Q: The target is medium-chain acyl-CoA dehydrogenase: MKFIHQGVSFLLAEMAMKVELARLGYQRAAWEVDSGRRNTYYASIAKAFAGDIANQLASDAVQIFGGNGFNTEYPVEKLMRDAKIYQIYEGTAQIQRLIIAREHIGRYKN

The starting minibinder is: LLPEVLALADRFGDLKNTPINALRKTERMKAGSGGEEAAEIEKDVQILKESIEIVESARQTVLAMAEIVDELEHQ

The two are predicted to dock like this:
Amino acid sequence: MKFIHQGVSFLLAEMAMKVELARLGYQRAAWEVDSGRRNTYYASIAKAFAGDIANQLASDAVQIFGGNGFNTEYPVEKLMRDAKIYQIYEGTAQIQRLIIAREHIGRYKN
Amino acid sequence: LLPEVLALADRFGDLKNTPINALRKTERMKAGSGGEEAAEIEKDVQILKESIEIVESARQTVLAMAEIVDELEHQ
Repeated sequence: MKFIHQGVSFLLAEMAMKVELARLGYQRAAWEVDSGRRNTYYASIAKAFAGDIANQLASDAVQIFGGNGFNTEYPVEKLMRDAKIYQIYEGTAQIQRLIIAREHIGRYKN
Repeated sequence: LLPEVLALADRFGDLKNTPINALRKTERMKAGSGGEEAAEIEKDVQILKESIEIVESARQTVLAMAEIVDELEHQ
């Protein structure tokens, strides 16, 4: 019998998917530099999204392991401490969004 | 396929597994620049570095969560 609900499995899949998309984001920013261009637009997108998914990951970890977070048989205690650190990254998301908007408008002015 | 698409595919494959190399390329670009341009590239370097650190840390955390869930399922 599974004691893991399908909702937990969907949360894990969703976070794994977002992490892989975020990796493509910073790789796209690196590609701009490799091509001789400034990467401000794509780097700001990558950082804003990374902060968003880090905050979601902290929330998901609490939701999945909150009842087991005190059990030292699982390395969950370390995950919960790491999740708190991720909450700090949320505070920079507004600045990155302003940069994204400025860069996006500039791309359509020509 | 358009040549531009093939060139991007090659570059993404090249960078896909080596985020440290992407950071090194960005830092070398800064080192080859002067004055005000170097300062702006430094901001881009920092943003890229932070993005990589957050995402790779999150990736390891998701892997660890999956391992814990798998262990609980097999108890």

A: All structures and binding effects discussed here are computed predictions, not measurements.

Q: What do Arg11Tyr in the binder's first helix and Glu73Ala in its second do?

A: The design ranks about the same, so the starting sequence remains the baseline. Tyr11 reaches the target's Trp31, whereas arginine has no regular partner. Ala73 gives up the target's Ile4 and only grazes its Met1.

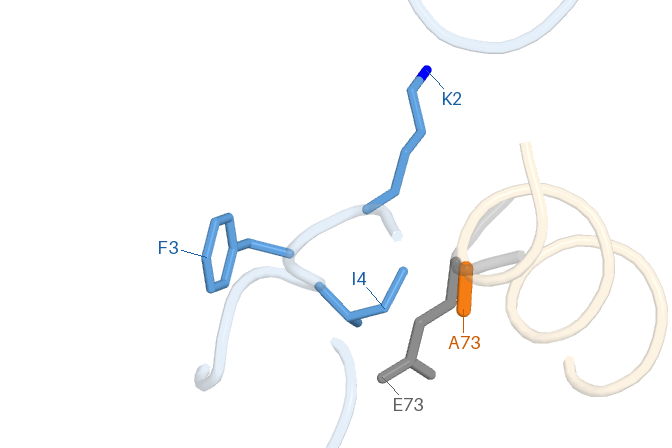
Glu73Ala, with the old side chain gray, the new one orange, and target Lys2, Phe3 and Ile4 blue. Here and below, any dashes link polar atoms that lie close in one sampled model; the text goes by what most predictions agree on, which may be fewer bonds.

Q: What about Asp44Phe and Arg59Leu, both in the second helix?

A: The modelled interaction gets far weaker. Asp44 forms a salt bridge with target Arg38 and a hydrogen bond with target Thr40, neither of which a phenyl ring can replace. Arg59 lies against the target's Val19 and like-charged Arg23. The edited binder cannot be placed reliably, so blaming the lost polar bonds is an inference.

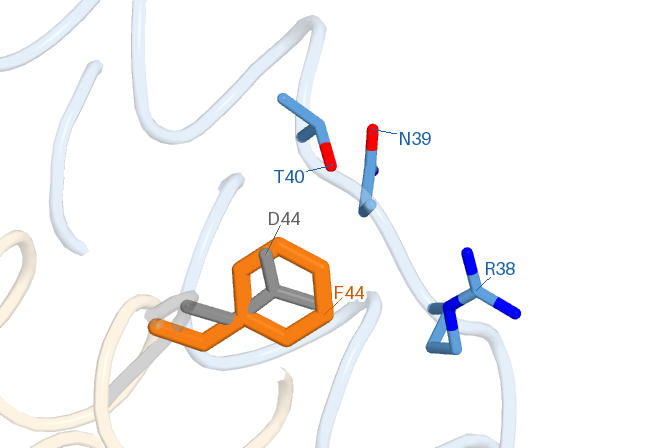
Asp44Phe beside target Arg38, Asn39 and Thr40.

Q: And Ala7Lys with Gln75Ser?

A: The ranking holds steady. Position 7, in the first helix, has no lasting target contact either way. The binder's last residue loses its hydrogen bond to target Tyr74, which appears dispensable.

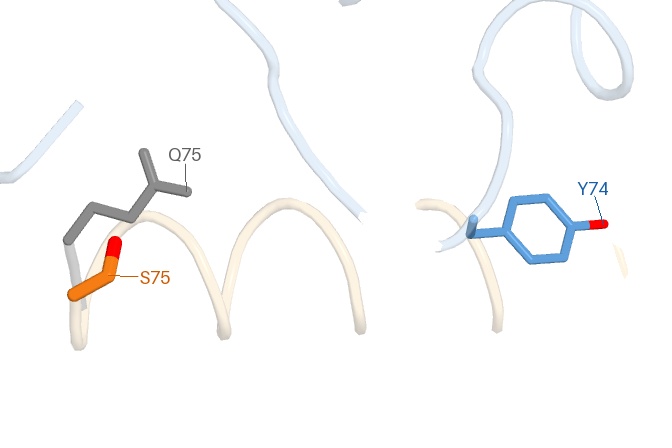
Gln75Ser with target Tyr74.

Q: How do Leu8Tyr and Thr61Val fare?

A: They leave the ranking about level. In the first helix, Tyr8 finds new partners in target Gln27 and Trp31. In the second, Val61 still meets target Leu57 and Leu79 but lacks the hydroxyl that bonds to target Tyr86. Gain and loss may cancel.

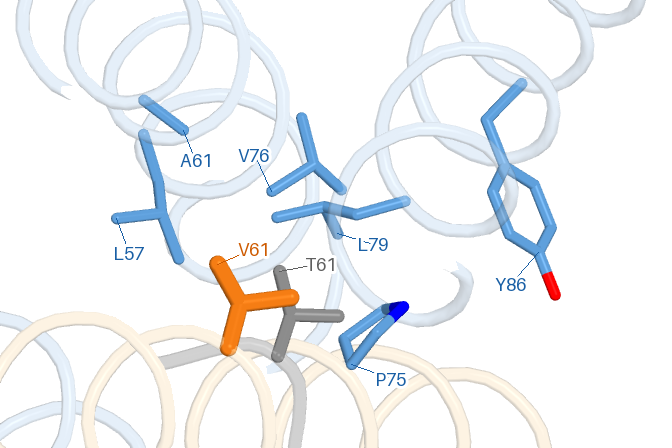
Thr61Val among target Leu57, Leu79 and Tyr86.

Q: What happens with Asp44Ala and Leu48Ala?

A: This design ranks worse. It removes Asp44's polar links and trims the second-helix leucine that rests on target Tyr26. The resulting pose is uncertain. Both designs lacking Asp44 suffer, which suggests it matters, though neither changes it alone.

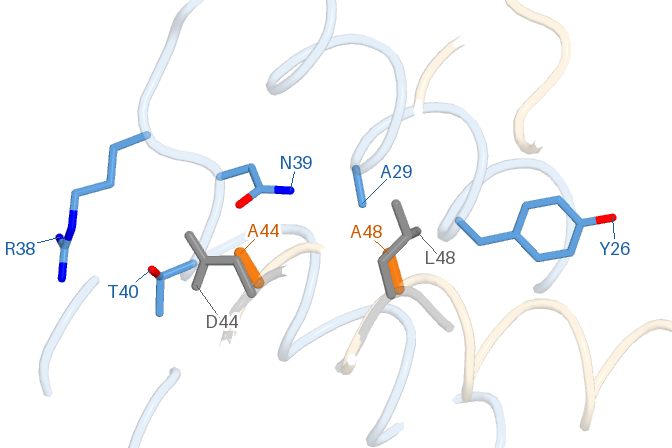
Asp44Ala and Leu48Ala with target Tyr26, Arg38 and Thr40.

Q: What of Phe12Met and Leu15Ser in the first helix?

A: The modelled interaction is essentially unchanged. Neither position consistently touches the target before or after, which may explain the tolerance.

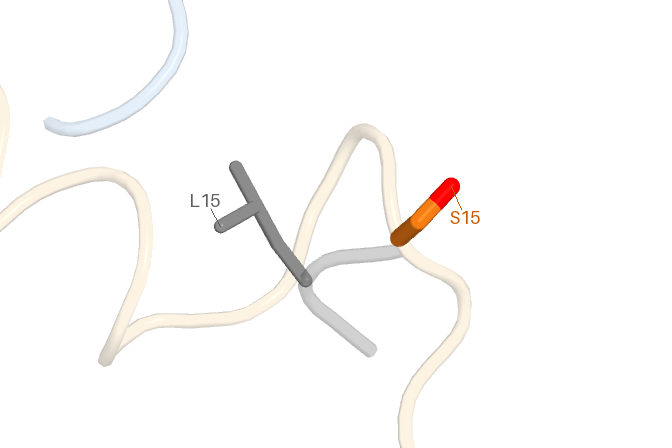
Leu15Ser, with the old binder overlaid on the new pose and no target residue close enough to draw.

Q: How about Ile47Tyr and Ser51Tyr in the second helix?

A: The design ranks level with the baseline. Position 47 trades target Ala43 and Lys47 for target Ile99. Tyr51 loses serine's hydrogen bond to the target's Lys47 backbone and lies against its Tyr26, Ala46 and Ala50. The binder shifts, perhaps to accommodate the rings.

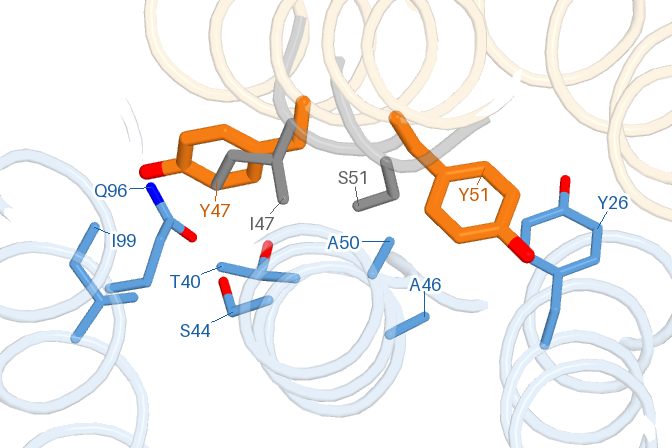
Ile47Tyr and Ser51Tyr with target Tyr26, Ala46, Ala50 and Ile99.

Q: And Arg11Glu with Ser57Ala?

A: They make no real difference to the ranking. Position 11 stays unengaged. In the second helix, Ala57 merely brushes target Tyr86, and the hydrogen bonds from binder positions 57, 58 and 61 to that tyrosine disappear, apparently at little cost.

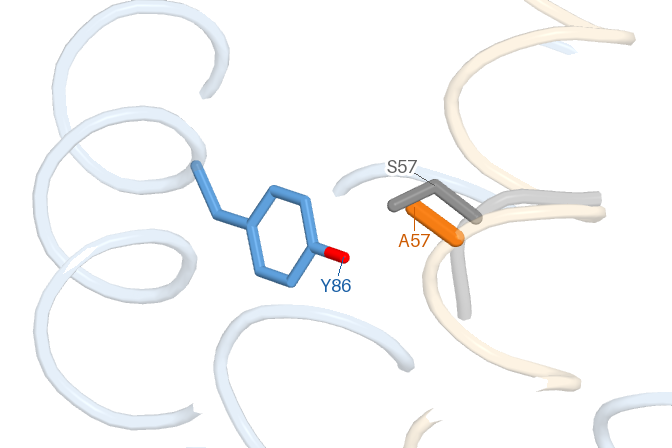
Ser57Ala beside target Tyr86.

Q: What if Arg11Glu comes with Thr61Ile?

A: The rank is again similar. Glu11 now touches target Trp31. Ile61 loses threonine's hydrogen bond to target Tyr86 and only skims target Leu79 and Ala83, so its larger nonpolar surface seems to go unused.

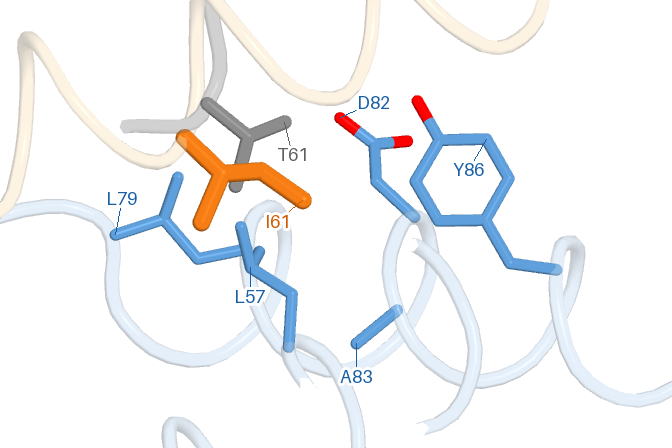
Thr61Ile among target Leu57, Leu79, Ala83 and Tyr86.

Q: What do Ala7Ser and Arg11Gln do?

A: The modelled interaction stays much as it is. Neither the old nor the new side chains engage the target steadily, so there is probably little to gain or lose.

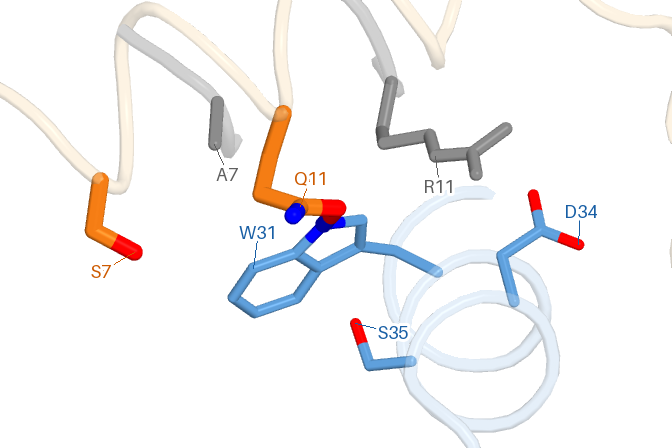
Ala7Ser and Arg11Gln with target Trp31, Asp34 and Ser35.

Q: And Glu40Ile with Glu50Ser, in the second helix?

A: The design ties with the baseline. Ile40 cannot keep the salt bridge to target Arg38, and Ser50 touches target Lys47 without pairing with its charge. Both bridges look expendable, perhaps because water competes for such charges.

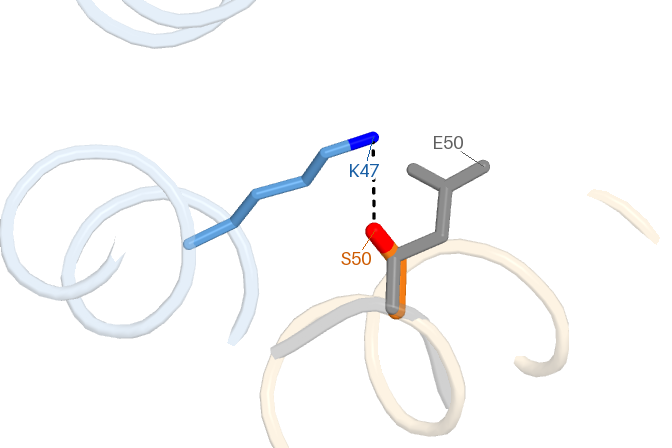
Glu50Ser beside target Lys47.

Q: How do Ala58Met and His74Asn fare?

A: The design ranks better and becomes the baseline. Both edits lie in the second helix. Ala58 offers just a backbone hydrogen bond to target Tyr86; methionine keeps it and extends across the target's Ala50, Ile53, Ala54, Leu57 and Tyr86. Position 74 has no regular partner either way. A flexible side chain covering that nonpolar patch is the likelier cause, though the edits are not separated.

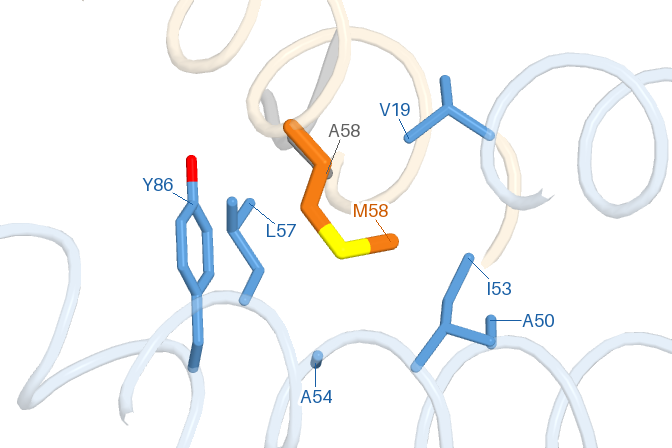
Ala58Met among target Ala50, Ile53, Ala54, Leu57 and Tyr86.

Q: From that baseline, what do Ala22Leu and Thr61Ile do?

A: The modelled interaction gets weaker. In the first helix, Leu22 keeps target Ala30 and swaps target Val33 for Tyr26, while the binder's Pro19 loses its hold on target Tyr26 and Ala30. Ile61 gives up target Leu79 and the hydrogen bond to target Tyr86. Thr61Ile is tolerated in an earlier design, so that lost bond alone is an unconvincing explanation.

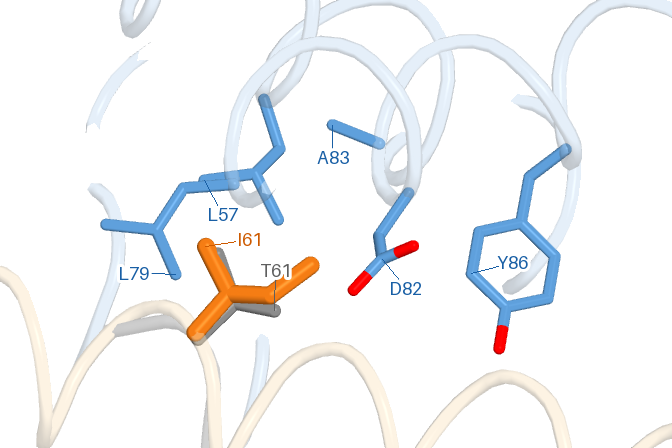
Thr61Ile with target Leu57, Leu79, Asp82, Ala83 and Tyr86.

Q: What about Leu8Ile and Met65Tyr?

A: This pair ranks worse. Position 8 remains unengaged. Met65, in the second helix, nestles among target Leu12, Leu57, Phe65 and Leu79; tyrosine exchanges the first two for target Met15 and Ala61. A rigid ring with a polar tip may suit this greasy site less well.

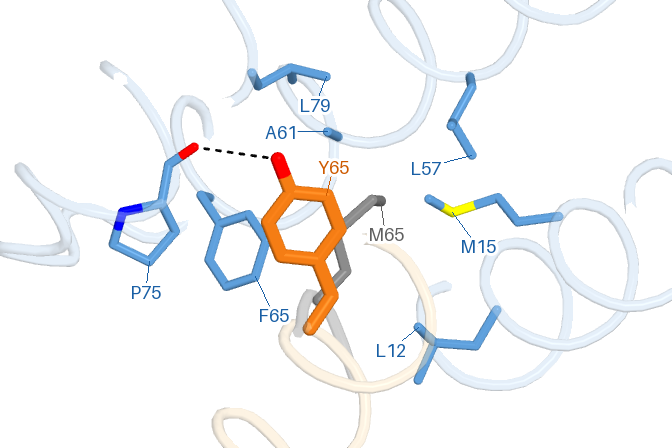
Met65Tyr among target Leu12, Met15, Leu57, Phe65 and Leu79.

Q: And Pro19Val with Ser57Ala?

A: The modelled interaction gets far stronger, making this the new baseline. Pro19, in the first helix, touches target Tyr26, Gln27 and Ala30, and valine keeps only Tyr26. Ala57 loses the side-chain hydrogen bond to target Tyr86 but retains the backbone one.

These local contacts do not explain the gain. The whole binder shifts, however, bringing its Leu1 onto target His5 and Val8, and its Val5 onto target Leu12. Proline lacks the backbone hydrogen used in helical bonding, so replacing it may let the helix settle along the target. Still, neither edit is tested alone.

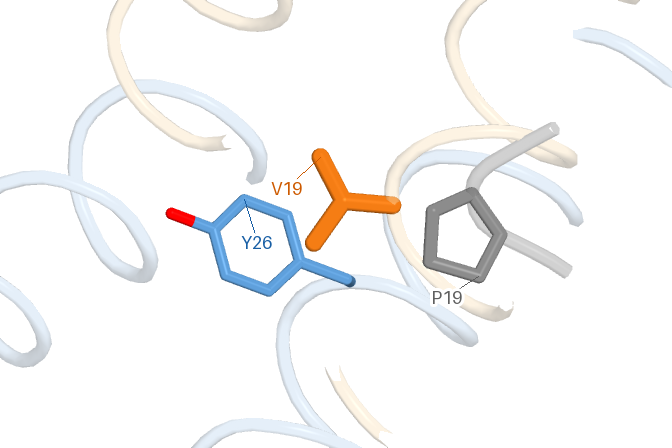
Pro19Val beside target Tyr26, with the old binder overlaid on the new pose.

Q: What follows from Ala22Leu and Met58Ala?

A: The ranking hardly moves. Leu22 adds target Tyr26 and Ala29 to its contact with target Ala30, while Ala58 keeps only target Ala54. The effects may offset each other, or Met58 may matter less in this pose.

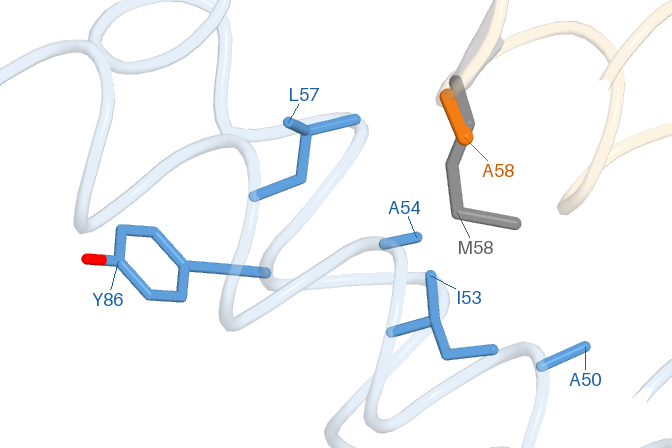
Met58Ala with target Ile53, Ala54, Leu57 and Tyr86.

Q: How about Asn21Ala and Thr61Ile?

A: The design ranks alongside the baseline. Asn21, in the first helix, has only a glancing contact with target Ala30 to lose. Ile61 trades hydrogen bonds with target Asp82 and Tyr86 for nonpolar contact with target Ala58 and Leu79, seemingly an even exchange.

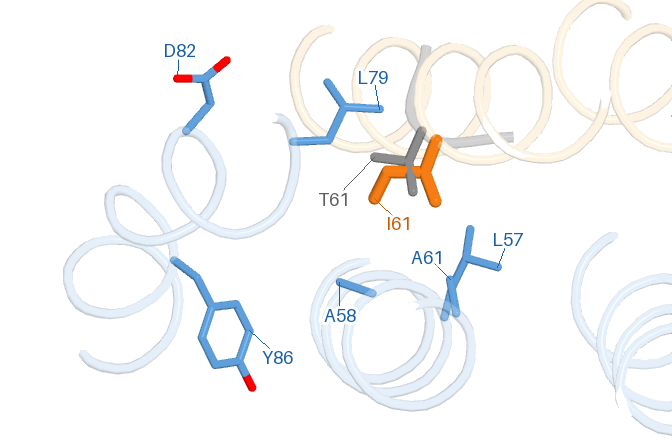
Thr61Ile among target Leu57, Ala58, Leu79, Asp82 and Tyr86.

Q: And Met58Ala together with Thr61Ile?

A: There is no appreciable change in rank. Ala58 again touches only target Ala54, and Ile61 sits against target Leu57 and Ala58 without threonine's hydrogen bonds. Both designs that remove Met58 hold their rank, suggesting it is not essential in this pose.

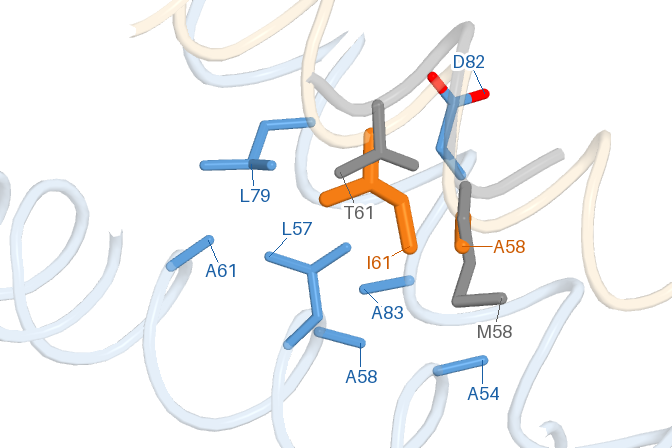
Met58Ala and Thr61Ile with target Ala54, Leu57, Ala58 and Asp82.

Q: Which design is best overall?

A: The one carrying Pro19Val, Ser57Ala, Ala58Met and His74Asn, which ranks far better than the start and has a confidently predicted interface: LLPEVLALADRFGDLKNTVINALRKTERMKAGSGGEEAAEIEKDVQILKESIEIVEAMRQTVLAMAEIVDELENQ

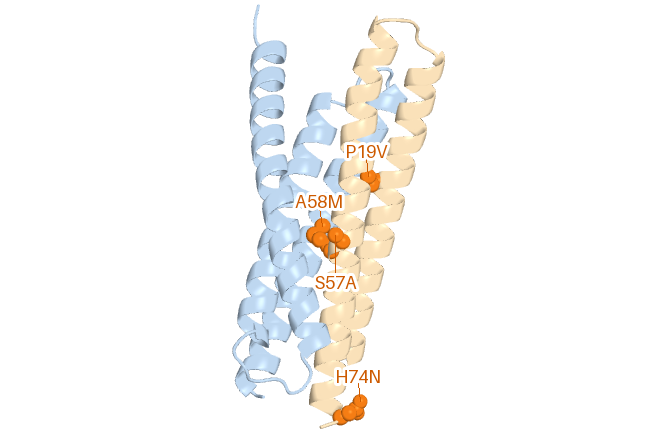
The final complex, with the target pale blue, the binder pale orange and side chains that differ from the start as orange spheres.

Q: What does this target want from a binder?

A: The predictions favor a long nonpolar face built from both binder helices. On the first, Val5, Leu8, Phe12 and Leu15 cover the target's Leu12, Met15 and Val19, while the binder's Val19 meets target Tyr26. The largest predicted gain comes with valine replacing proline at 19, together with alanine at 57.

On the second helix, Ile47, Leu48, Ile54, Met58, Val62, Met65 and Ile68 continue that face. Flexible methionine appears preferable to tyrosine at binder position 65. In the final pose, position 58 also accepts alanine, and 61 takes threonine or isoleucine.

Among polar contacts, the predictions favor keeping the binder's Asp44 against target Arg38 and Thr40, whereas the salt bridges from its Glu40 and Glu50 look optional in the starting pose. They disfavor nonpolar replacements for Asp44, at least alongside edits at 48 or 59, and show no benefit from the designs that vary binder positions 7, 11 or 75.